Client: The target is a bacterial serine acetyltransferase, possibly just one domain of it: MYILRFFYRESSYLFLDSSCSIGKGLFIQQGFSTIVMADLGDNCWINQQVTIGYKDKSGRPKIGNNVRITAGAKVLGNITIGDNVTVGANSVVVKDVPPNCVVVGIPARIIKRDGVTVDEKL

The starting binder is a nanobody: QVQLQESGGGLVQAGGSLTLSCAVSGLTSDLLLVGWFRQAPGKEREFVAAIIWIVGSTYYTDSVKGRFTISRDNAKNTVFLQMNSLKPEDTAVYYCAAVDLSNDFRLRRADDYDYWGQGTQVTVSS

Computed backbone of the complex, before any changes:
Amino acid sequence: MYILRFFYRESSYLFLDSSCSIGKGLFIQQGFSTIVMADLGDNCWINQQVTIGYKDKSGRPKIGNNVRITAGAKVLGNITIGDNVTVGANSVVVKDVPPNCVVVGIPARIIKRDGVTVDEKL
Amino acid sequence: QVQLQESGGGLVQAGGSLTLSCAVSGLTSDLLLVGWFRQAPGKEREFVAAIIWIVGSTYYTDSVKGRFTISRDNAKNTVFLQMNSLKPEDTAVYYCAAVDLSNDFRLRRADDYDYWGQGTQVTVSS
Repeated sequence: MYILRFFYRESSYLFLDSSCSIGKGLFIQQGFSTIVMADLGDNCWINQQVTIGYKDKSGRPKIGNNVRITAGAKVLGNITIGDNVTVGANSVVVKDVPPNCVVVGIPARIIKRDGVTVDEKL
Repeated sequence: QVQLQESGGGLVQAGGSLTLSCAVSGLTSDLLLVGWFRQAPGKEREFVAAIIWIVGSTYYTDSVKGRFTISRDNAKNTVFLQMNSLKPEDTAVYYCAAVDLSNDFRLRRADDYDYWGQGTQVTVSS
């Protein structure tokens, strides 16, 4: 069946766990090297090279609505990402993120909250 | 608790290659960042490279980019540092180090790493 694989070449590097609850309007841009093992709310946006998965036996991430997880980001563990959060490129998030924040870095820190520039640890 | 055991140091000619290994045991969390620091005589420990255990993301100091590669073997619980195109200035004691990602740490700051190996000498001759 190699012709079907050639014409139906999925993003070979995209994995979505079928057991996850995923809301409406999920947009996966460039699903290259991307793993999603998390519950997602509505209208989320996931770029390439993103990993959202289990940290340990205690569970997997829960992602709110209108969350953007940008290229290369890692969101790990039994954590909650609030609504309207943006996770910056190549960031590593292993703690809960309040709503309406932009987080970046390794480990991730809050650089914007409710539209205001800040510098806060998670 | 996490324990780190290095191996693979030695003497090598400039331009040569060497592979360091760091055996990792006692893992209680998948959130481990494992890395390499080096200490040349009379200098402080300096960050070389790191890898996130569970997802494989890698980080390098500028002076080793393109020459060194950090990797992990899941089956053997081992982190490797492949060092190519070695230079005399790479001569140092190389230490494997680790920290939990949930800690408040800075990637390049040795004092923020909680677990350390014993060190292995790498000597690069002219």

What does the site look like?

Consultant: Numbering sequentially along each chain, the target offers a hydrophobic patch of L76, V92, V94, I106 and P107, bordered by charged residues such as K55, K74, K95 and R109. The binder reaches it with L31 in CDR1, with I52, V55 and Y59 in CDR2, and with L101, S102 and F105 in CDR3. Every structure and outcome here is a computer prediction, with nothing measured in an assay.

Client: Tell me if S102V compromises binding.

Consultant: Yes, predicted binding is badly compromised. The binder's S102 makes a backbone hydrogen bond to target K95, while this candidate finds no reliable pose. Valine keeps that backbone, so I suspect a branched, greasy side chain suits this polar spot poorly.

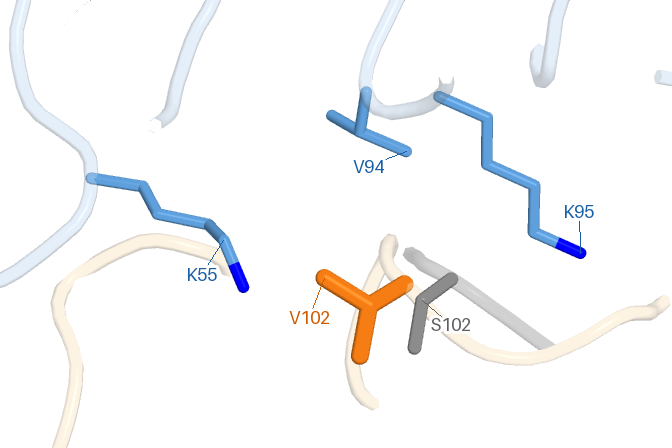
S102V near target K55, V94 and K95, with the old side chain gray, the new one orange and the target's residues blue. In every panel, a dashed line is a polar contact in that particular model; the description keeps to bonds found in a majority of the models.

Client: Does Y59W render the binder less effective at binding the target?

Consultant: Yes, it is predicted to be less effective. The binder's Y59 rests on target I106, and with tryptophan the placement becomes uncertain. The larger double ring may be hard to accommodate there.

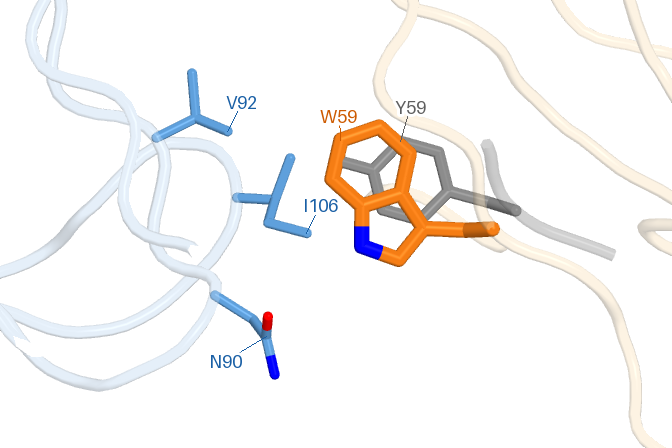
Y59W beside target N90, V92 and I106.

Client: Can I order D30L+L31Y+Y59A+N103Q without worrying about losing binding?

Consultant: No, predicted binding drops sharply. In the parent, L31 and Y59 sit against target L76 and I106, while D30 and N103 only graze the target. The candidate has no dependable pose. Altering both hydrophobic contacts could be responsible, but the edits can't be separated.

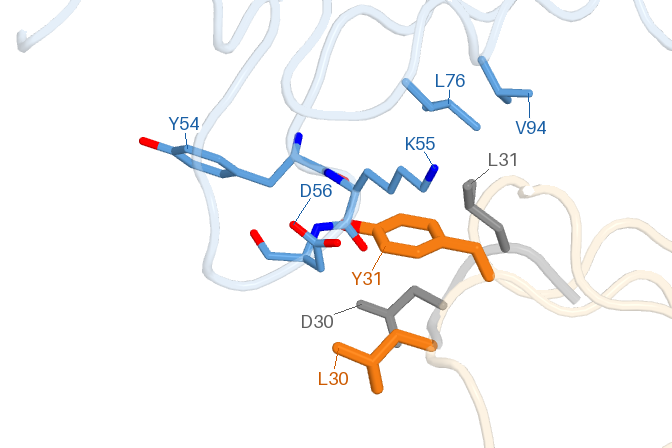
L31Y and D30L on the parent's pose, near target K55, D56, L76 and V94.

Client: In the computational model, does D30H+I52L+S57I+F105N tighten or loosen the complex?

Consultant: It loosens the modelled complex greatly, leaving no clear arrangement. The parent's I52 meets target V92 and its F105 covers target P107; D30 and S57 are peripheral. Aromatic rings pair well with proline, so F105N is a plausible culprit, though unproven.

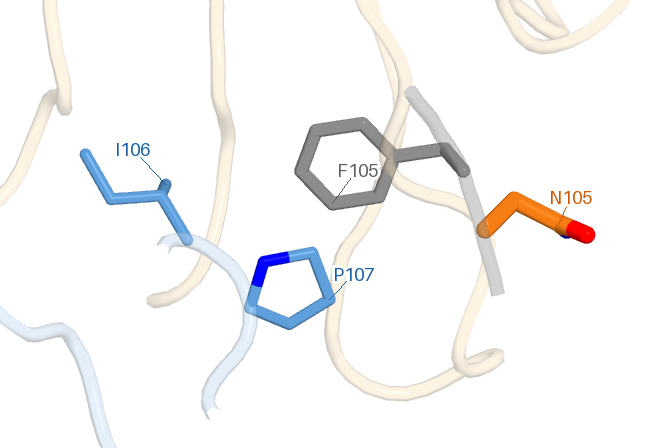
F105N on the parent's pose, by target I106 and P107.

Client: Is binding diminished in the D104Y variant?

Consultant: Yes, greatly, according to the prediction, and the binder no longer settles in place. Its D104 only skims target R109 and K121, but both are positive. I infer that the negative charge helps even without close contact.

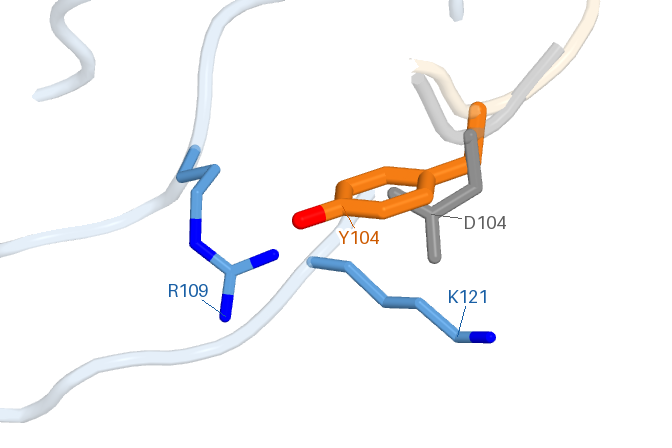
D104Y on the parent's pose, near target R109 and K121.

Client: Is D30W+I54L+Y59V bad news for binding?

Consultant: No, the prediction is very good news, and this candidate becomes the parent. The binder's I54 only brushed target Y54 and L76, whereas L54 packs against target K55, whose long carbon chain can suit a leucine. W30, like the aspartate before it, merely grazes that lysine, and V59 has less contact with target I106 than the tyrosine had.

Elsewhere, the binder's D104 gains a salt bridge to target R109, and the binder's R106 lies against that same arginine despite their like charges. The credit belongs to the edits as a set.

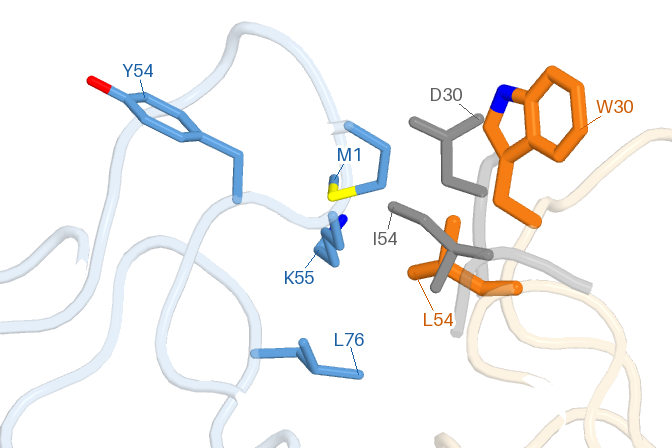
I54L and D30W near target Y54, K55 and L76.

Client: Tell me if L31N+L54I+V55L+L107I compromises binding.

Consultant: Yes, severely in the model, with no trustworthy pose. The parent's L31 and L54 both lean on target K55, L31 also reaches target V94, and V55 nestles against target K74 and L76; L107 is marginal. Making one of these contacts polar while reshaping the others probably spoils the fit.

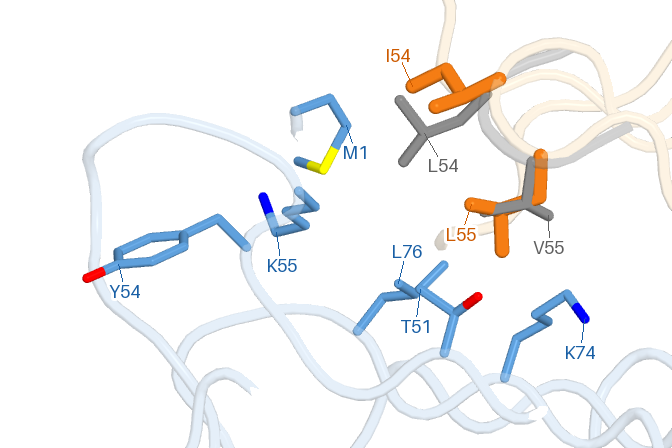
V55L and L54I on the parent's pose, among target Y54, K55, K74 and L76.

Client: Does S102Y make the binder less effective?

Consultant: Yes, far less effective, as predicted. The tyrosine keeps the backbone hydrogen bond to target K95 and adds packing on it, but the pose shifts. Together with the valine result, this suggests that binder position 102 dislikes bulky or greasy side chains.

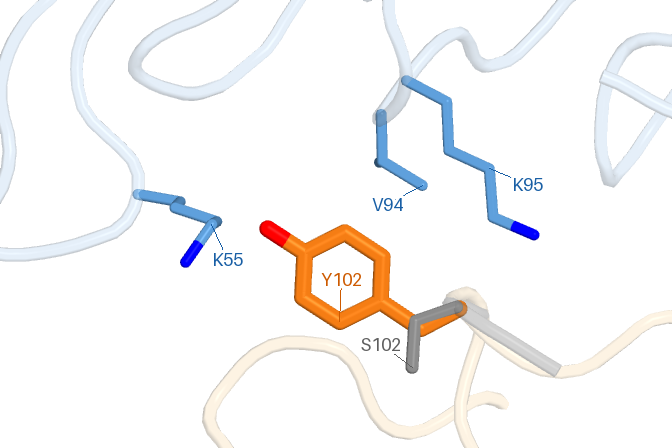
S102Y beside target K55, V94 and K95.

Client: Can I order L31I without risking binding?

Consultant: Yes, binding is predicted to improve, and the parent takes on L31I. Both leucine and isoleucine touch target K55 and V94, so the contacts don't explain the gain. Isoleucine's branching may simply fit better.

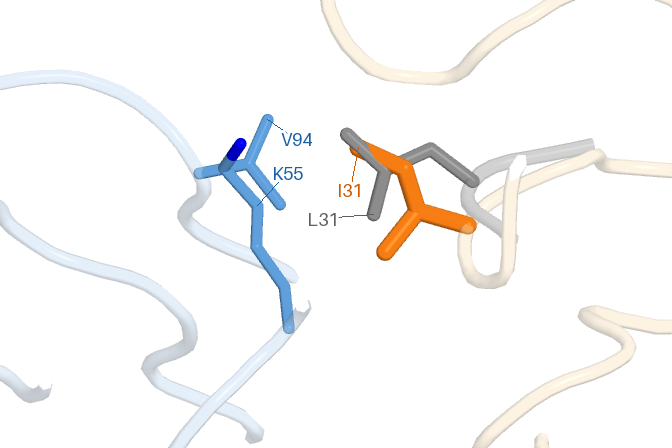
L31I next to target K55 and V94.

Client: Does V55I+R106G+L107Y tighten or loosen the modelled complex?

Consultant: It loosens it greatly, and no firm pose emerges. The parent's V55 now fits against target Y8, K74 and L76, its R106 lies along target R109 and forms a salt bridge with target D119, and its L107 hardly reaches target I106. Glycine removes that bridge and makes the loop more flexible, while isoleucine may crowd valine's niche. Either could contribute.

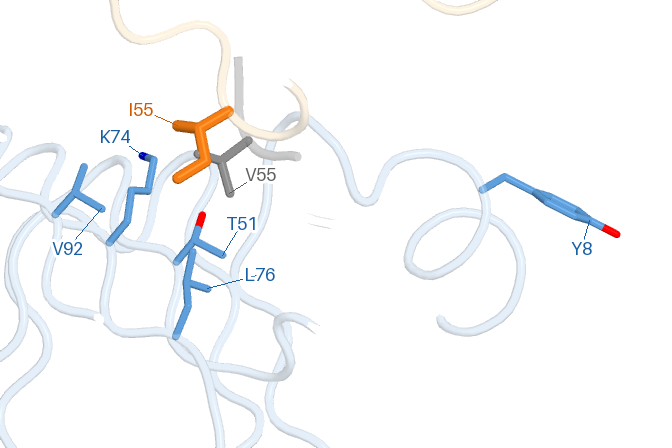
V55I among target Y8, K74, L76 and V92.

Client: Is binding diminished with W30D+L54I+R109N?

Consultant: Yes, the predicted loss is large, with no convincing placement. In this parent, W30 contacts target F6 and D56. L54 contacts target F6, Y8 and K55, and makes a backbone hydrogen bond with that Y8. The binder's own R109 has no lasting contact, so undoing the earlier edits at 30 and 54 is the likelier cause.

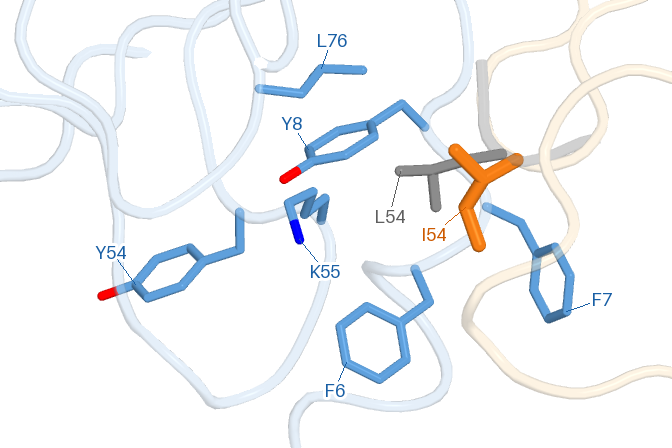
L54I on the parent's pose, near target F6, Y8 and K55.

Client: Is D114E bad news for binding?

Consultant: It is neither good nor bad: predicted binding stays about the same. Neither acid at this CDR3 position makes steady contact with the target, and the charge is preserved. The parent stays as it is.

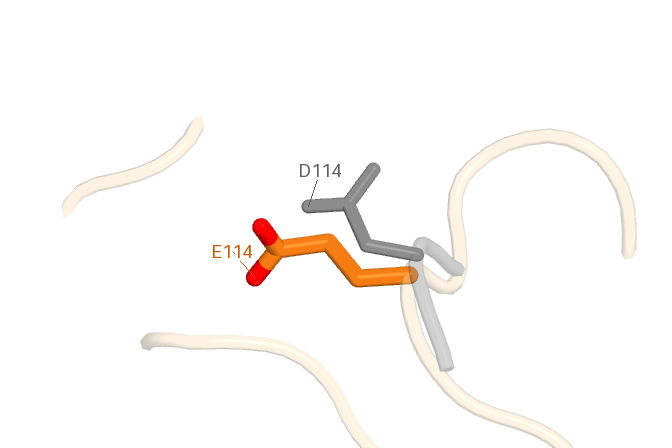
D114E, with no target residue close enough to be drawn.

Client: Tell me if V34I+W53V+S102D+D114E compromises binding.

Consultant: It doesn't; it strengthens predicted binding, and all these edits pass into the parent. The binder's D102 retains serine's backbone hydrogen bond to target K95 and adds a salt bridge to target K55. A short acid suits a spot between lysines.

The other edited residues make no steady target contact before or after, and D114E alone is neutral. That makes S102D the likeliest source, although V34I and W53V could help by shaping the loops.

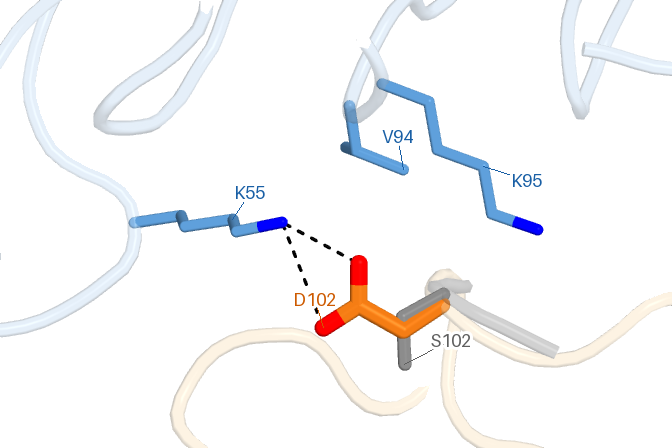
S102D beside target K55, V94 and K95.

Client: Does I31F+L101F+N103D+L107Y render the binder less effective?

Consultant: Yes, predicted binding is much weaker, despite some new contacts. The binder's F31 keeps target K55 and adds L76 and V94. Its F101 still meets target V94, its Y107 remains marginal, and its F105 gains target I106. Its D103 goes from brushing target K95 to packing on it, and forms a salt bridge with target K55.

Meanwhile, the binder's D102 loses its bridge to that lysine, and its W30 leaves target K55 and D56. The new contacts seem to displace more useful ones.

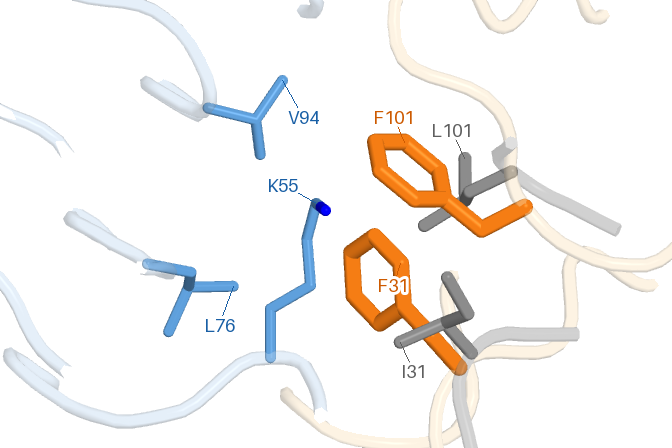
L101F and I31F near target K55, L76 and V94, with the parent laid onto the candidate's pose.

Client: Can I order V55T+D102Q+F105Q+L107M without worry?

Consultant: No, expect a steep fall in binding, with no well-defined pose. Threonine brings a hydroxyl to where the binder's V55 meets target K74 and L76. Glutamines replace both the acid paired with target K55 and the ring on target P107. Any of these could hurt; the binder's L107 has little contact to lose.

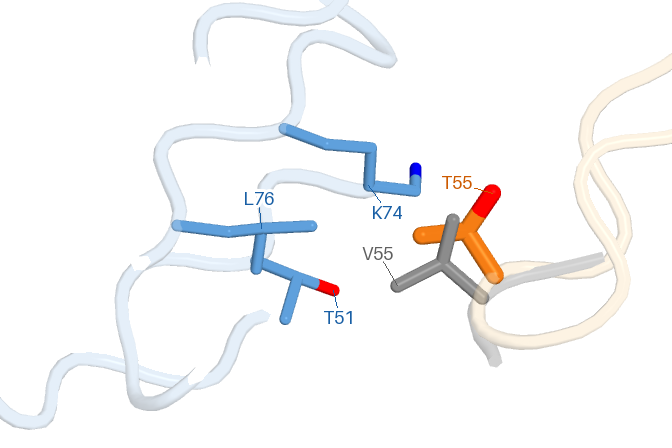
V55T on the parent's pose, by target T51, K74 and L76.

Client: In the model, does W30Y+L33P+L101R+L107G tighten or loosen the complex?

Consultant: It loosens the modelled complex greatly, and the pose is unresolved. The parent's W30 lies on target K55 and D56, and its L101 on target V94. Arginine would bring positive charge to a hydrophobic spot flanked by lysines. The binder's L33 and L107 only skim target I106, but proline and glycine could disturb their loops, so the blame may be shared.

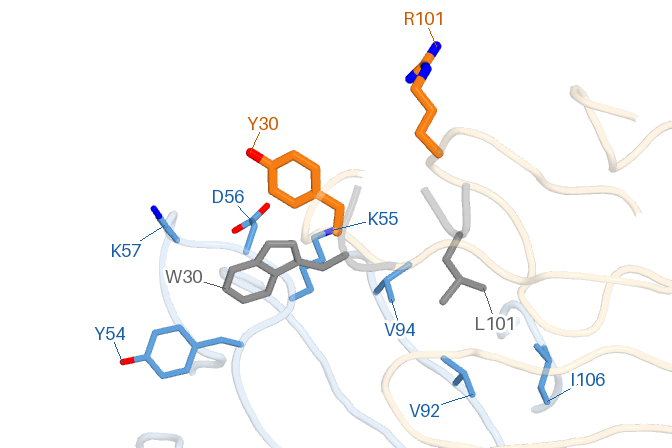
W30Y and L101R on the parent's pose, near target K55, D56, V92 and V94.

Client: Is binding diminished in I52F+D102L+R106Y?

Consultant: Yes, heavily in the prediction, and no credible pose appears. The candidate enlarges the binder's I52 where it meets target V92, and removes the charges that pair with target K55 and D119. Crowding and lost salt bridges are both reasonable explanations.

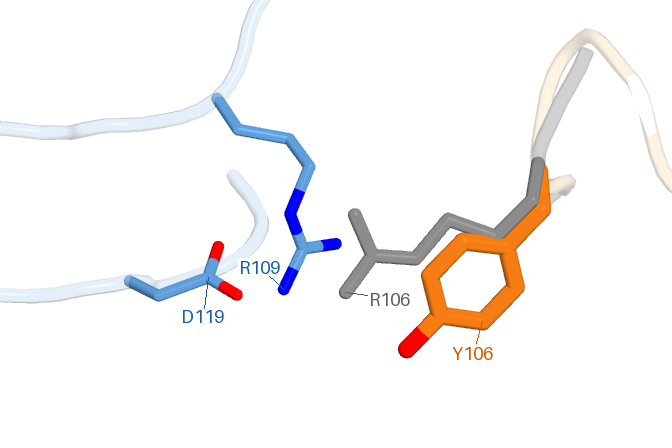
R106Y on the parent's pose, beside target R109 and D119.

Client: Which design comes out best overall?

Consultant: The one carrying D30W+L31I+V34I+W53V+I54L+Y59V+S102D+D114E. It is predicted to bind far better than the start, with a confidently modelled interface: QVQLQESGGGLVQAGGSLTLSCAVSGLTSWILLIGWFRQAPGKEREFVAAIIVLVGSTVYTDSVKGRFTISRDNAKNTVFLQMNSLKPEDTAVYYCAAVDLDNDFRLRRADDYEYWGQGTQVTVSS

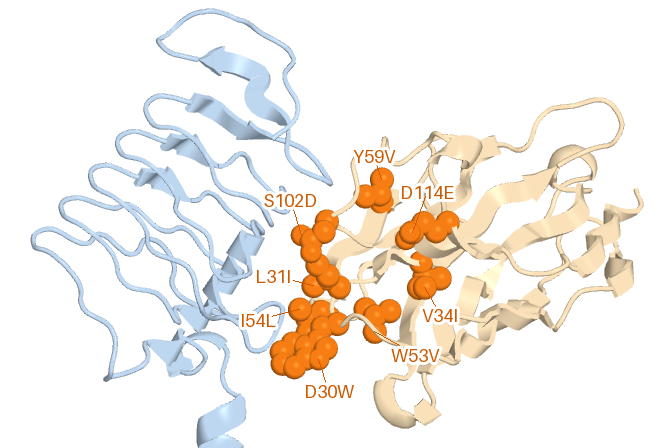
The whole final complex, with the target pale blue, the binder pale orange and the side chains that differ from the start as orange spheres.

Client: So what does this target want from a binder?

Consultant: The predictions favor modest aliphatic side chains on the hydrophobic patch: binder I52 on target V92, V55 on target K74 and L76, and L101 on target V94. Binder I31 and W30 lie against target K55, and F105 supplies a ring for target P107. Leucine at binder position 54 accompanies the largest gain, though its contacts vary between models.

Around the patch, they favor matched charges: binder D102 with target K55, plus its backbone bond to target K95; binder D104 near target R109 and K121, bridging to the latter in the final design; and binder R106 with target D119.

On the binder, single edits argue against valine or tyrosine at 102, tyrosine at 104 and tryptophan at 59. Combined edits suggest, less firmly, avoiding larger or polar replacements at 31, 52, 55 and 101, and keeping F105 and R106. Extra contacts alone are a poor guide, since they can arrive with a shifted pose or at the cost of an existing salt bridge.